The starting design is an 87-residue minibinder that lays its strands across helices of the target, a reactive intermediate/imine deaminase from Chitinophagaceae.

Target sequence: MDYKMKKLITIAVMGLLIMTAYAQTDNAGSKPFSNYTEYKGLVFVAGQIGNADAGFSEEVRQALNNVNAILKQAGTSMKKVLNVTVYLRNMQQIDEFNSIYQIYFQAPYPARTCVAVSDLVKRANVEISVIAVK

Starting design: MYSVLKYPKIETLDEFREIVLDWLRENGVDESSVEVRDLSYDPEDDVYTLFGRARKKSGGTVVIFLAMDENGIIRISLYEKKPGEED

Here is the predicted structure of the unmutated complex.
């Protein structure tokens, strides 16, 4: 891969992520919950969603990207996730969810629970929380 | 559908593109129909992720997810949309 092309893509993506993070930070202090908490080397990540209007695959990608970002803020990574809880509004979308999920997680996979629910915040179609070690 | 591709000598974007397009063609995708919807880069892990969609030669819509790690290992997932499913 061309080093200059890789670097140009990197700069553009970094700029977008920084602006998104600043917007989320501006709202975080007004909510009655933390993005994550820690206890005895465990990191508990609050449920993450994506944009419900973006299409299911893109919504899932956004939710997983948000989980990854919070894990990094907490000083850990997706590779250190022990447990994943997945809430879907429609269990028929489990195969599409898995097709994305398996890009973010590799064997040996974390433990996982996936359940169908009648509704999620902001009409999300997916919500994901994780527990990781530091 | 999920596959792991190992190409440690990927030096250009064109080489990356050709490898991915060849794999897609081998798996029944009309490579001329490929539309990249999003590309993300994680600089801390040095990982690219790609979201796209295409059509199968048989006529269905597929959603494409892939990640390339710092070692040039490419993991690709295809999901074939069921009739009536949205994007």
């Amino acid at each position: 891969m061309d080093y200059k092309m890789k670097k140009l893509i990197t700069i553009a993506v970094m700029g977008l992520l920084i602006m998104t993070a600043y917007a989320q930070t501006d709202n975080a202090g007004s909510k009655p919950f933390s993005n994550y908490t820690e206890y005895k080397g465990l990191v508990f990540v609050a449920g993450q969603i994506g944009n419900a209007d973006a299409g299911f695959s893109e919504e899932v990608r956004q939710a997983l990207n948000n989980v990854n970002a919070i894990l990094k803020q907490a000083g850990t990574s997706m590779k250190k996730v022990l447990n994943v809880t997945v809430y879907l509004r429609n269990m028929q979308q489990i195969d599409e969810f898995n097709s994305i999920y398996q890009i973010y997680f590799q064997a040996p996979y974390p433990a996982r629970t996936c359940v169908a629910v009648s509704d999620l915040v902001k009409r999300a179609n997916v919500e994901i929380s994780v527990i990781a070690v530091k | 559908m999920y596959s792991v591709l190992k190409y440690p000598k990927i030096e250009t974007l064109d080489e990356f593109r050709e490898i991915v397009l060849d794999w897609l063609r081998e798996n029944g995708v009309d490579e001329s129909s490929v539309e990249v919807r999003d590309l993300s880069y994680d600089p801390e892990d040095d990982v690219y992720t790609l979201f796209g969609r295409a059509r199968k030669k048989s006529g269905g819509t597929v959603v494409i997810f892939l990640a390339m790690d710092e070692n040039g290992i490419i993991r690709i997932s295809l999901y074939e949309k069921k009739p009536g499913e949205e994007d």

The binder's acidic residues face target Arg61 and Lys72, its aromatic rings rest on the helices, and other contacts reach the target's N-terminal segment. Every structure and binding outcome here is a computed prediction, not a measurement. Each trial makes substitutions in the template, the best binder so far.

## Trial 1: Positions 44 and 48

Problem: Glu44 touches target Lys72, and Tyr48 touches target Met1, Lys6 and Ile9. Could Glu44 to Met with Tyr48 to Phe tighten the hold?

Solution: No, the predicted hold is looser, so the template stays. No reliable pose emerges; losing either the charge or the hydroxyl may matter.

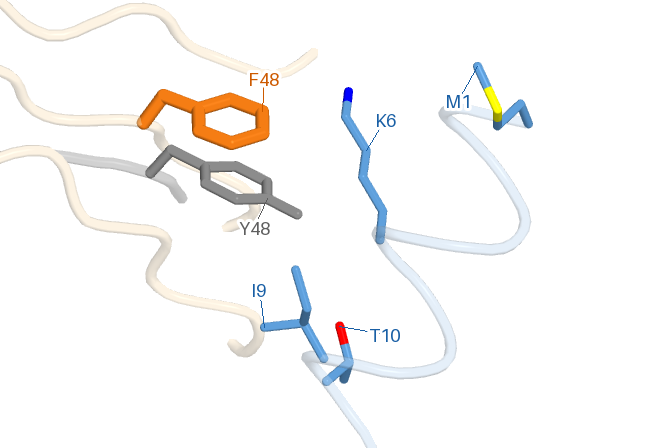
Tyr48 to Phe near target Met1, Lys6 and Ile9, with the old side chain gray, the new orange and the target blue. The close-ups each come from a single predicted structure, whose polar contacts are dashed; the text follows the consensus of the predictions, so the two can differ.

## Trial 2: Positions 10 and 65

Problem: Ile10 shares a backbone hydrogen bond with target Met1; Phe65 rests against target Ser57, Arg61 and Ile100. Do Ile10 to Val and Phe65 to Arg leave binding intact?

Solution: No, they severely impair predicted binding. The pose is uncertain, though a positive charge beside target Arg61 is a plausible cause.

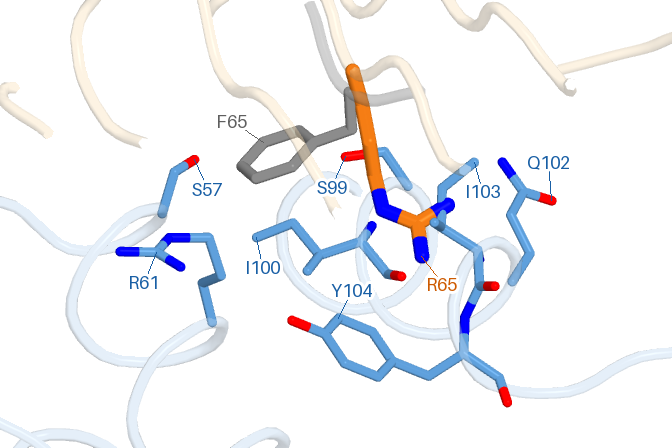
Phe65 to Arg, overlaid on the template's pose, near target Ser57, Arg61 and Ile100.

## Trial 3: Positions 41 and 81

Problem: Tyr41 contacts target Thr10 and Val13; Lys81 forms a salt bridge with target Glu96. Briefly, what do Tyr41 to Asp and Lys81 to His do?

Solution: They impair predicted binding, leaving no dependable pose. Aspartate cannot pack like a ring, and histidine is mostly uncharged, so either could contribute.

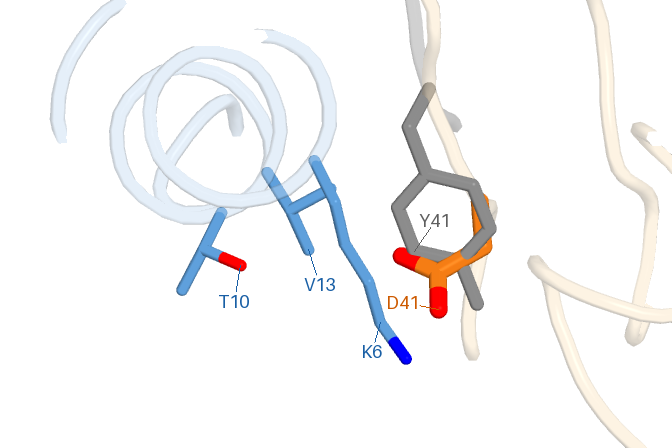
Tyr41 to Asp near target Lys6, Thr10 and Val13.

## Trial 4: Positions 42 and 67

Problem: Asp42 hydrogen-bonds to target Asn68 and pairs with target Lys72; Ala67 grazes target Ile103. Would Asp42 to His with Ala67 to Leu strengthen the grip?

Solution: No, the modelled grip weakens greatly. With the pose unresolved, lost charge pairing and crowding by leucine are both possible.

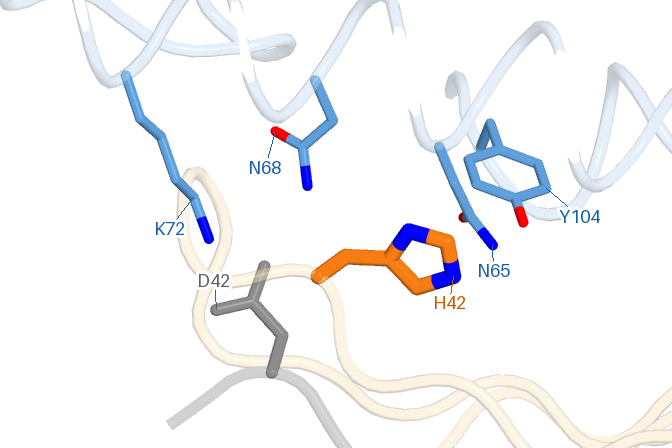
Asp42 to His, overlaid on the template's pose, near target Asn68, Lys72 and Tyr104.

## Trial 5: Positions 44 and 75

Problem: Glu44 touches target Lys72; Arg75 hydrogen-bonds to the target backbone at Gln102 and Ile103. Could Glu44 to Ser with Arg75 to Pro give a tighter hold?

Solution: No, a far looser hold is predicted, with no trustworthy pose. Proline may distort its strand, but the substitutions are not separated.

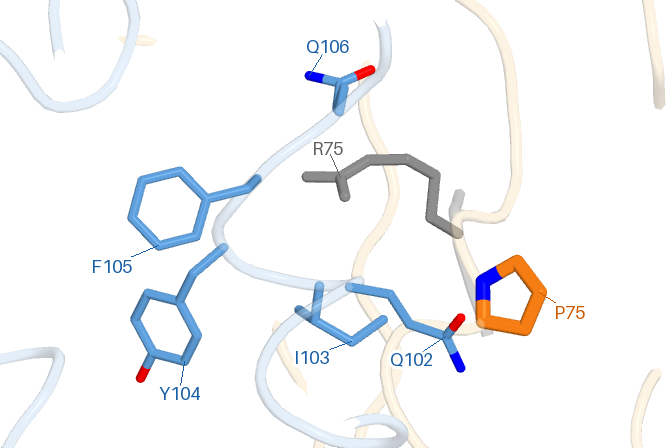
Arg75 to Pro, overlaid on the template's pose, near target Gln102, Ile103 and Gln106.

## Trial 6: Positions 45 and 51

Problem: Asp45 pairs with target Lys72; Phe51 covers target Ser57, Glu58 and Arg61. Do Asp45 to Ser and Phe51 to Leu leave binding intact?

Solution: No, they impair computed binding. Placement is uncertain; the missing charge, the missing ring or both may be responsible.

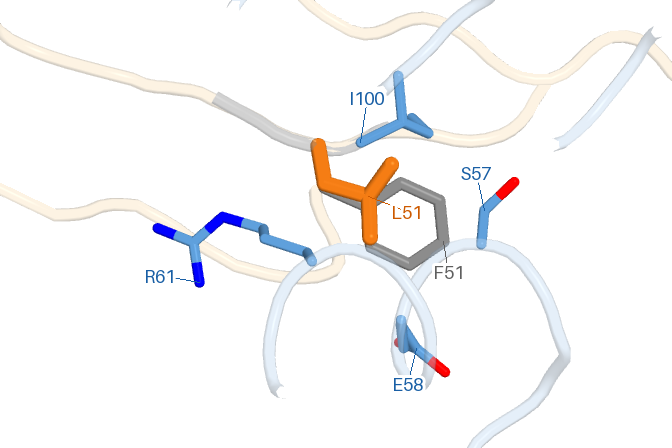
Phe51 to Leu near target Ser57, Glu58 and Arg61.

## Trial 7: Position 42

Problem: Asp42 engages target Asn68 and Lys72. Briefly, what does Asp42 to His do alone?

Solution: It impairs predicted binding. No pose is reliable, but losing the salt bridge is a likely reason. The steeper drop in trial 4 suggests that Leu67 adds harm there.

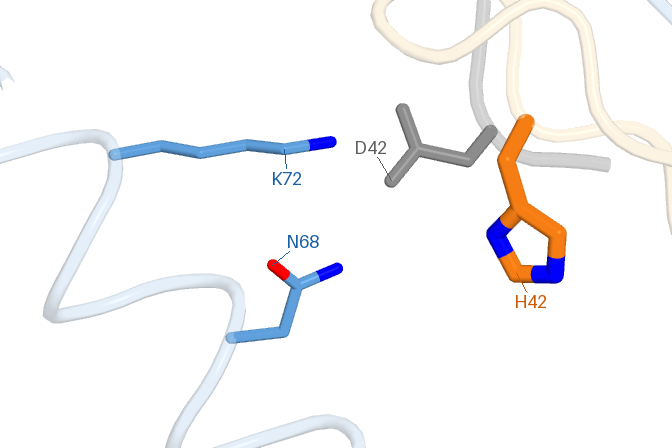
Asp42 to His, overlaid on the template's pose, near target Asn68 and Lys72.

## Trial 8: Position 47

Problem: The template is still the starting design, whose Val47 has no steady target contact. Would Val47 to Thr strengthen the grip?

Solution: Yes, it greatly strengthens predicted binding and joins the template. Thr47 makes no lasting contact either. Binder Lys82 gains a salt bridge with target Asp95, binder Phe65 trades target Ser57 for Tyr104, and binder Leu13 leaves target Met5. Threonine keeps valine's strand-friendly branching while adding a hydroxyl, and may act indirectly by shifting how the binder sits.

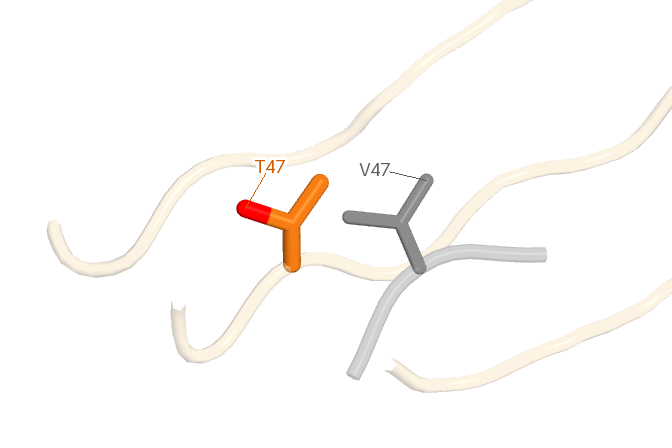
Val47 to Thr, with no target residue close enough to draw.

## Trial 9: Positions 3 and 58

Problem: Neither Ser3 nor Ser58 consistently touches the target. Could Ser3 to Glu with Ser58 to Asp tighten the hold?

Solution: Yes, the predicted hold is tighter, and both enter the template. Neither acid finds a steady target partner, so contacts do not explain the gain.

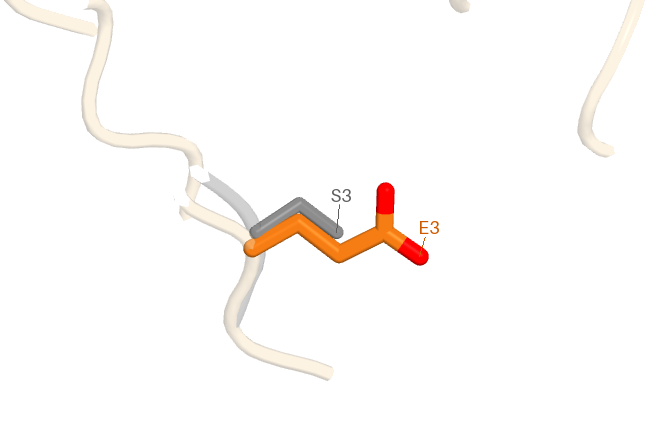
Ser3 to Glu, with no target residue nearby.

## Trial 10: Position 7

Problem: Tyr7 sits in a loop without stable target contact. Does Tyr7 to Phe leave binding intact?

Solution: No, it impairs modelled binding, so tyrosine stays. Phe7 also lacks a target partner; the hydroxyl perhaps supports the binder's own fold.

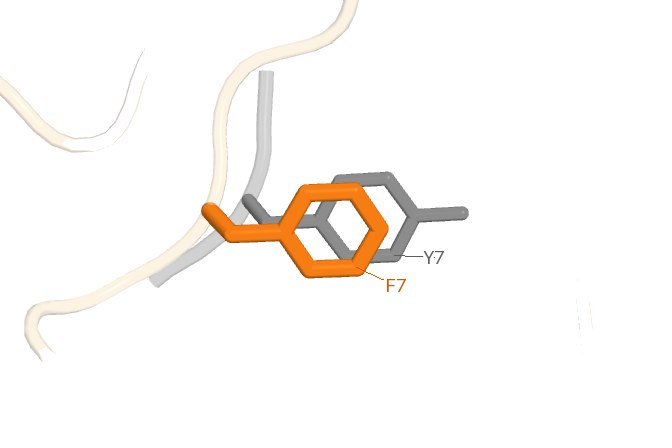
Tyr7 to Phe, with no target residue nearby.

## Trial 11: Positions 4 and 59

Problem: Strand residue Val4 and loop residue Gly59 lack steady target contacts. Briefly, what do Val4 to Ile and Gly59 to Asp do?

Solution: They improve predicted binding and join the template. Neither engages the target, suggesting an indirect effect. Binder Tyr2 reaches target Ile103, while binder Asp45 hydrogen-bonds to target Asn68 and leans on target Lys72. Binder Val63 leaves target Ser57, and binder Phe65 leaves target Arg61 and Ile100.

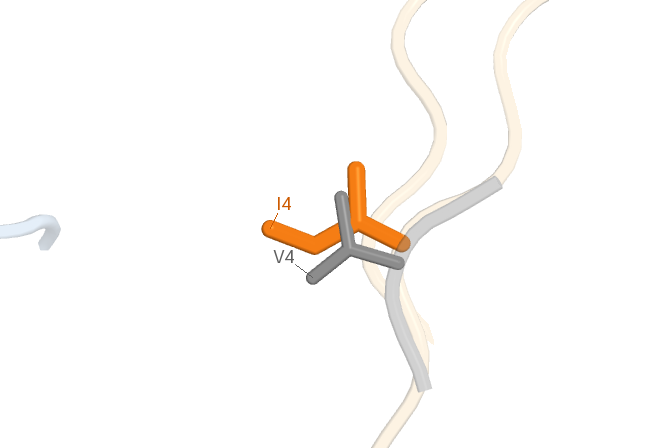
Val4 to Ile, with no target residue nearby.

## Trial 12: Position 51

Problem: Phe51 covers target Ser57, Glu58 and Arg61. Would Phe51 to Leu alone strengthen the grip?

Solution: No, the predicted grip weakens sharply. Leu51 misses target Ser57, and binder Leu66 loses target Arg61 and Tyr104. The flat ring probably both covers this patch and supports neighboring packing.

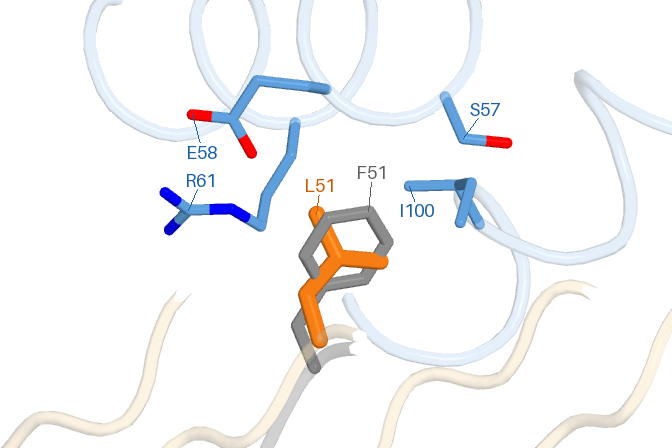
Phe51 to Leu near target Ser57, Glu58, Arg61 and Ile100.

## Trial 13: Positions 38 and 44

Problem: Asp38 forms a salt bridge with target Arg61, as Glu44 now does with target Lys72. Could Asp38 to Tyr with Glu44 to Leu tighten the hold?

Solution: No, the computed hold is much looser, with no settled pose. Removing acids opposite positive residues probably hurts, though each substitution's share is unknown.

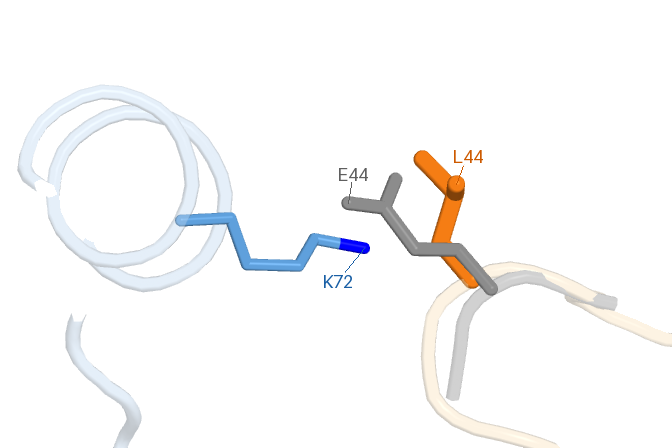
Glu44 to Leu, overlaid on the template's pose, near target Lys72.

## Trial 14: Position 75

Problem: In this template, Arg75 rests against target Gln106. Does Arg75 to Tyr leave binding intact?

Solution: No, it severely impairs predicted binding. The pose is unresolved, but this polar spot may suit a flexible, charged side chain better than a rigid ring.

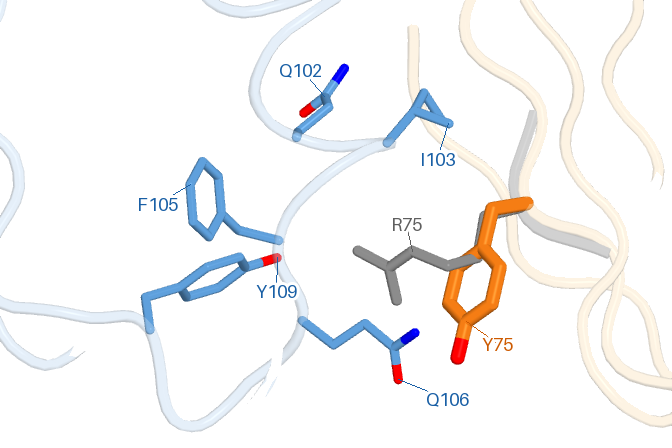
Arg75 to Tyr, overlaid on the template's pose, near target Gln102, Ile103 and Gln106.

## Trial 15: Positions 45 and 66

Problem: Asp45 engages target Asn68 and Lys72; Leu66 nestles among target Arg61, Ile100, Ile103 and Tyr104. Briefly, what do Asp45 to Ser and Leu66 to Ile do?

Solution: They impair modelled binding. Ser45 only brushes target Lys72, binder Glu44 loses that lysine, and Ile66 misses target Tyr104. New contacts from binder Phe51, Ile64 and Ser77 apparently cannot offset the lost charge pairing and altered shape.

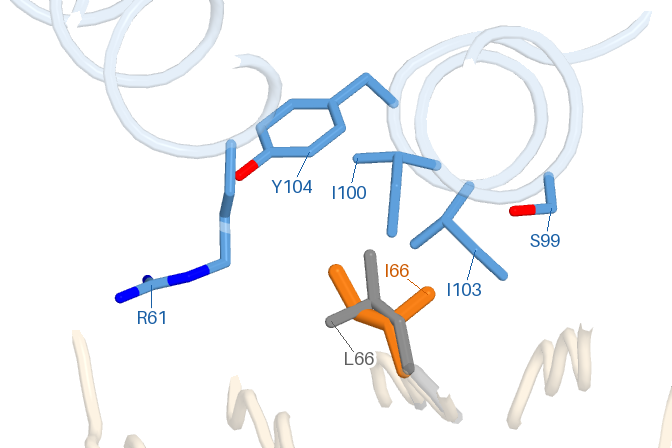
Leu66 to Ile near target Arg61, Ile100, Ile103 and Tyr104.

## Trial 16: Positions 51 and 77

Problem: Phe51 covers target Ser57, Glu58 and Arg61; Ser77 hydrogen-bonds to target Ser99's backbone and touches target Ile103. Would Phe51 to Trp with Ser77 to Arg strengthen the grip?

Solution: No, the predicted grip is far weaker, and no reliable pose emerges. Either larger side chain could crowd the interface.

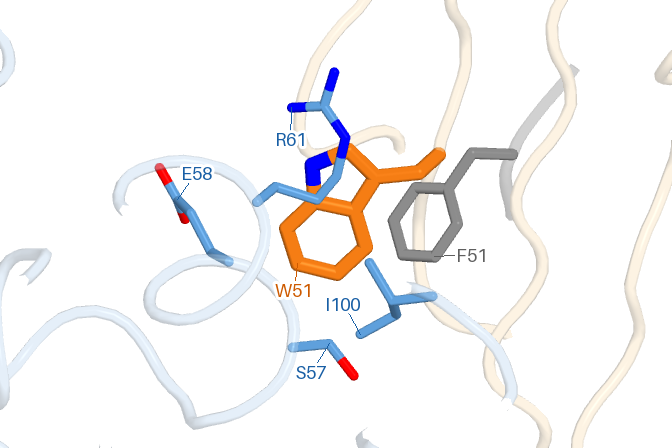
Phe51 to Trp, overlaid on the template's pose, near target Ser57, Glu58 and Arg61.

## Trial 17: Positions 76 and 77

Problem: Ile76 grazes target Ile103; Ser77 contacts target Ser99 and Ile103. Could Ile76 to Phe with Ser77 to Asn tighten the hold?

Solution: No, the predicted hold is looser. Phe76 still only grazes, while Asn77 keeps serine's contacts and adds a hydrogen bond to target Gln102. Binder Leu66 loses target Tyr104, which may outweigh that bond.

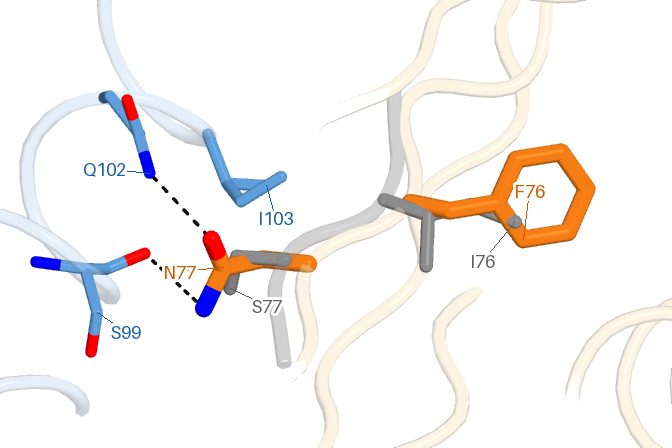
Ile76 to Phe and Ser77 to Asn near target Ser99, Gln102 and Ile103.

## What the predictions favor

The best design is the template from trial 11, predicted to bind far better than the start. It carries Ser3 to Glu, Val4 to Ile, Val47 to Thr, Ser58 to Asp and Gly59 to Asp.

Final design: MYEILKYPKIETLDEFREIVLDWLRENGVDESSVEVRDLSYDPEDDTYTLFGRARKKDDGTVVIFLAMDENGIIRISLYEKKPGEED

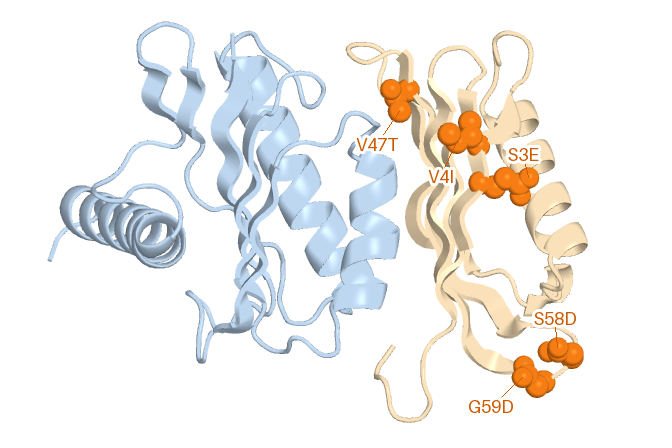
The final complex, with the target pale blue, the binder pale orange and substituted side chains as orange spheres.

None of the retained substitutions steadily touches the target, and the early contacts with the target's N-terminal segment are absent from the final interface.

The predictions favor a hydrophobic center: binder Phe51 over target Ser57, Glu58 and Arg61, with binder Leu66 and Met68 against target Ile103 and Tyr104, flanked by binder Tyr2 and Tyr79. Around it they favor complementary charges. Binder Asp38 meets target Arg61; binder Asp42, Glu44 and Asp45 surround target Lys72; binder Glu70 meets target Lys79; and binder Lys81 and Lys82 pair with target Glu96 and Asp95.

Single substitutions argue for keeping the binder's acid at 42, threonine at 47, phenylalanine at 51, arginine at 75 and tyrosine at 7. Paired ones suggest, less firmly, avoiding the loss of other interface acids, positive charge at 65, and extra bulk at 67 or 77.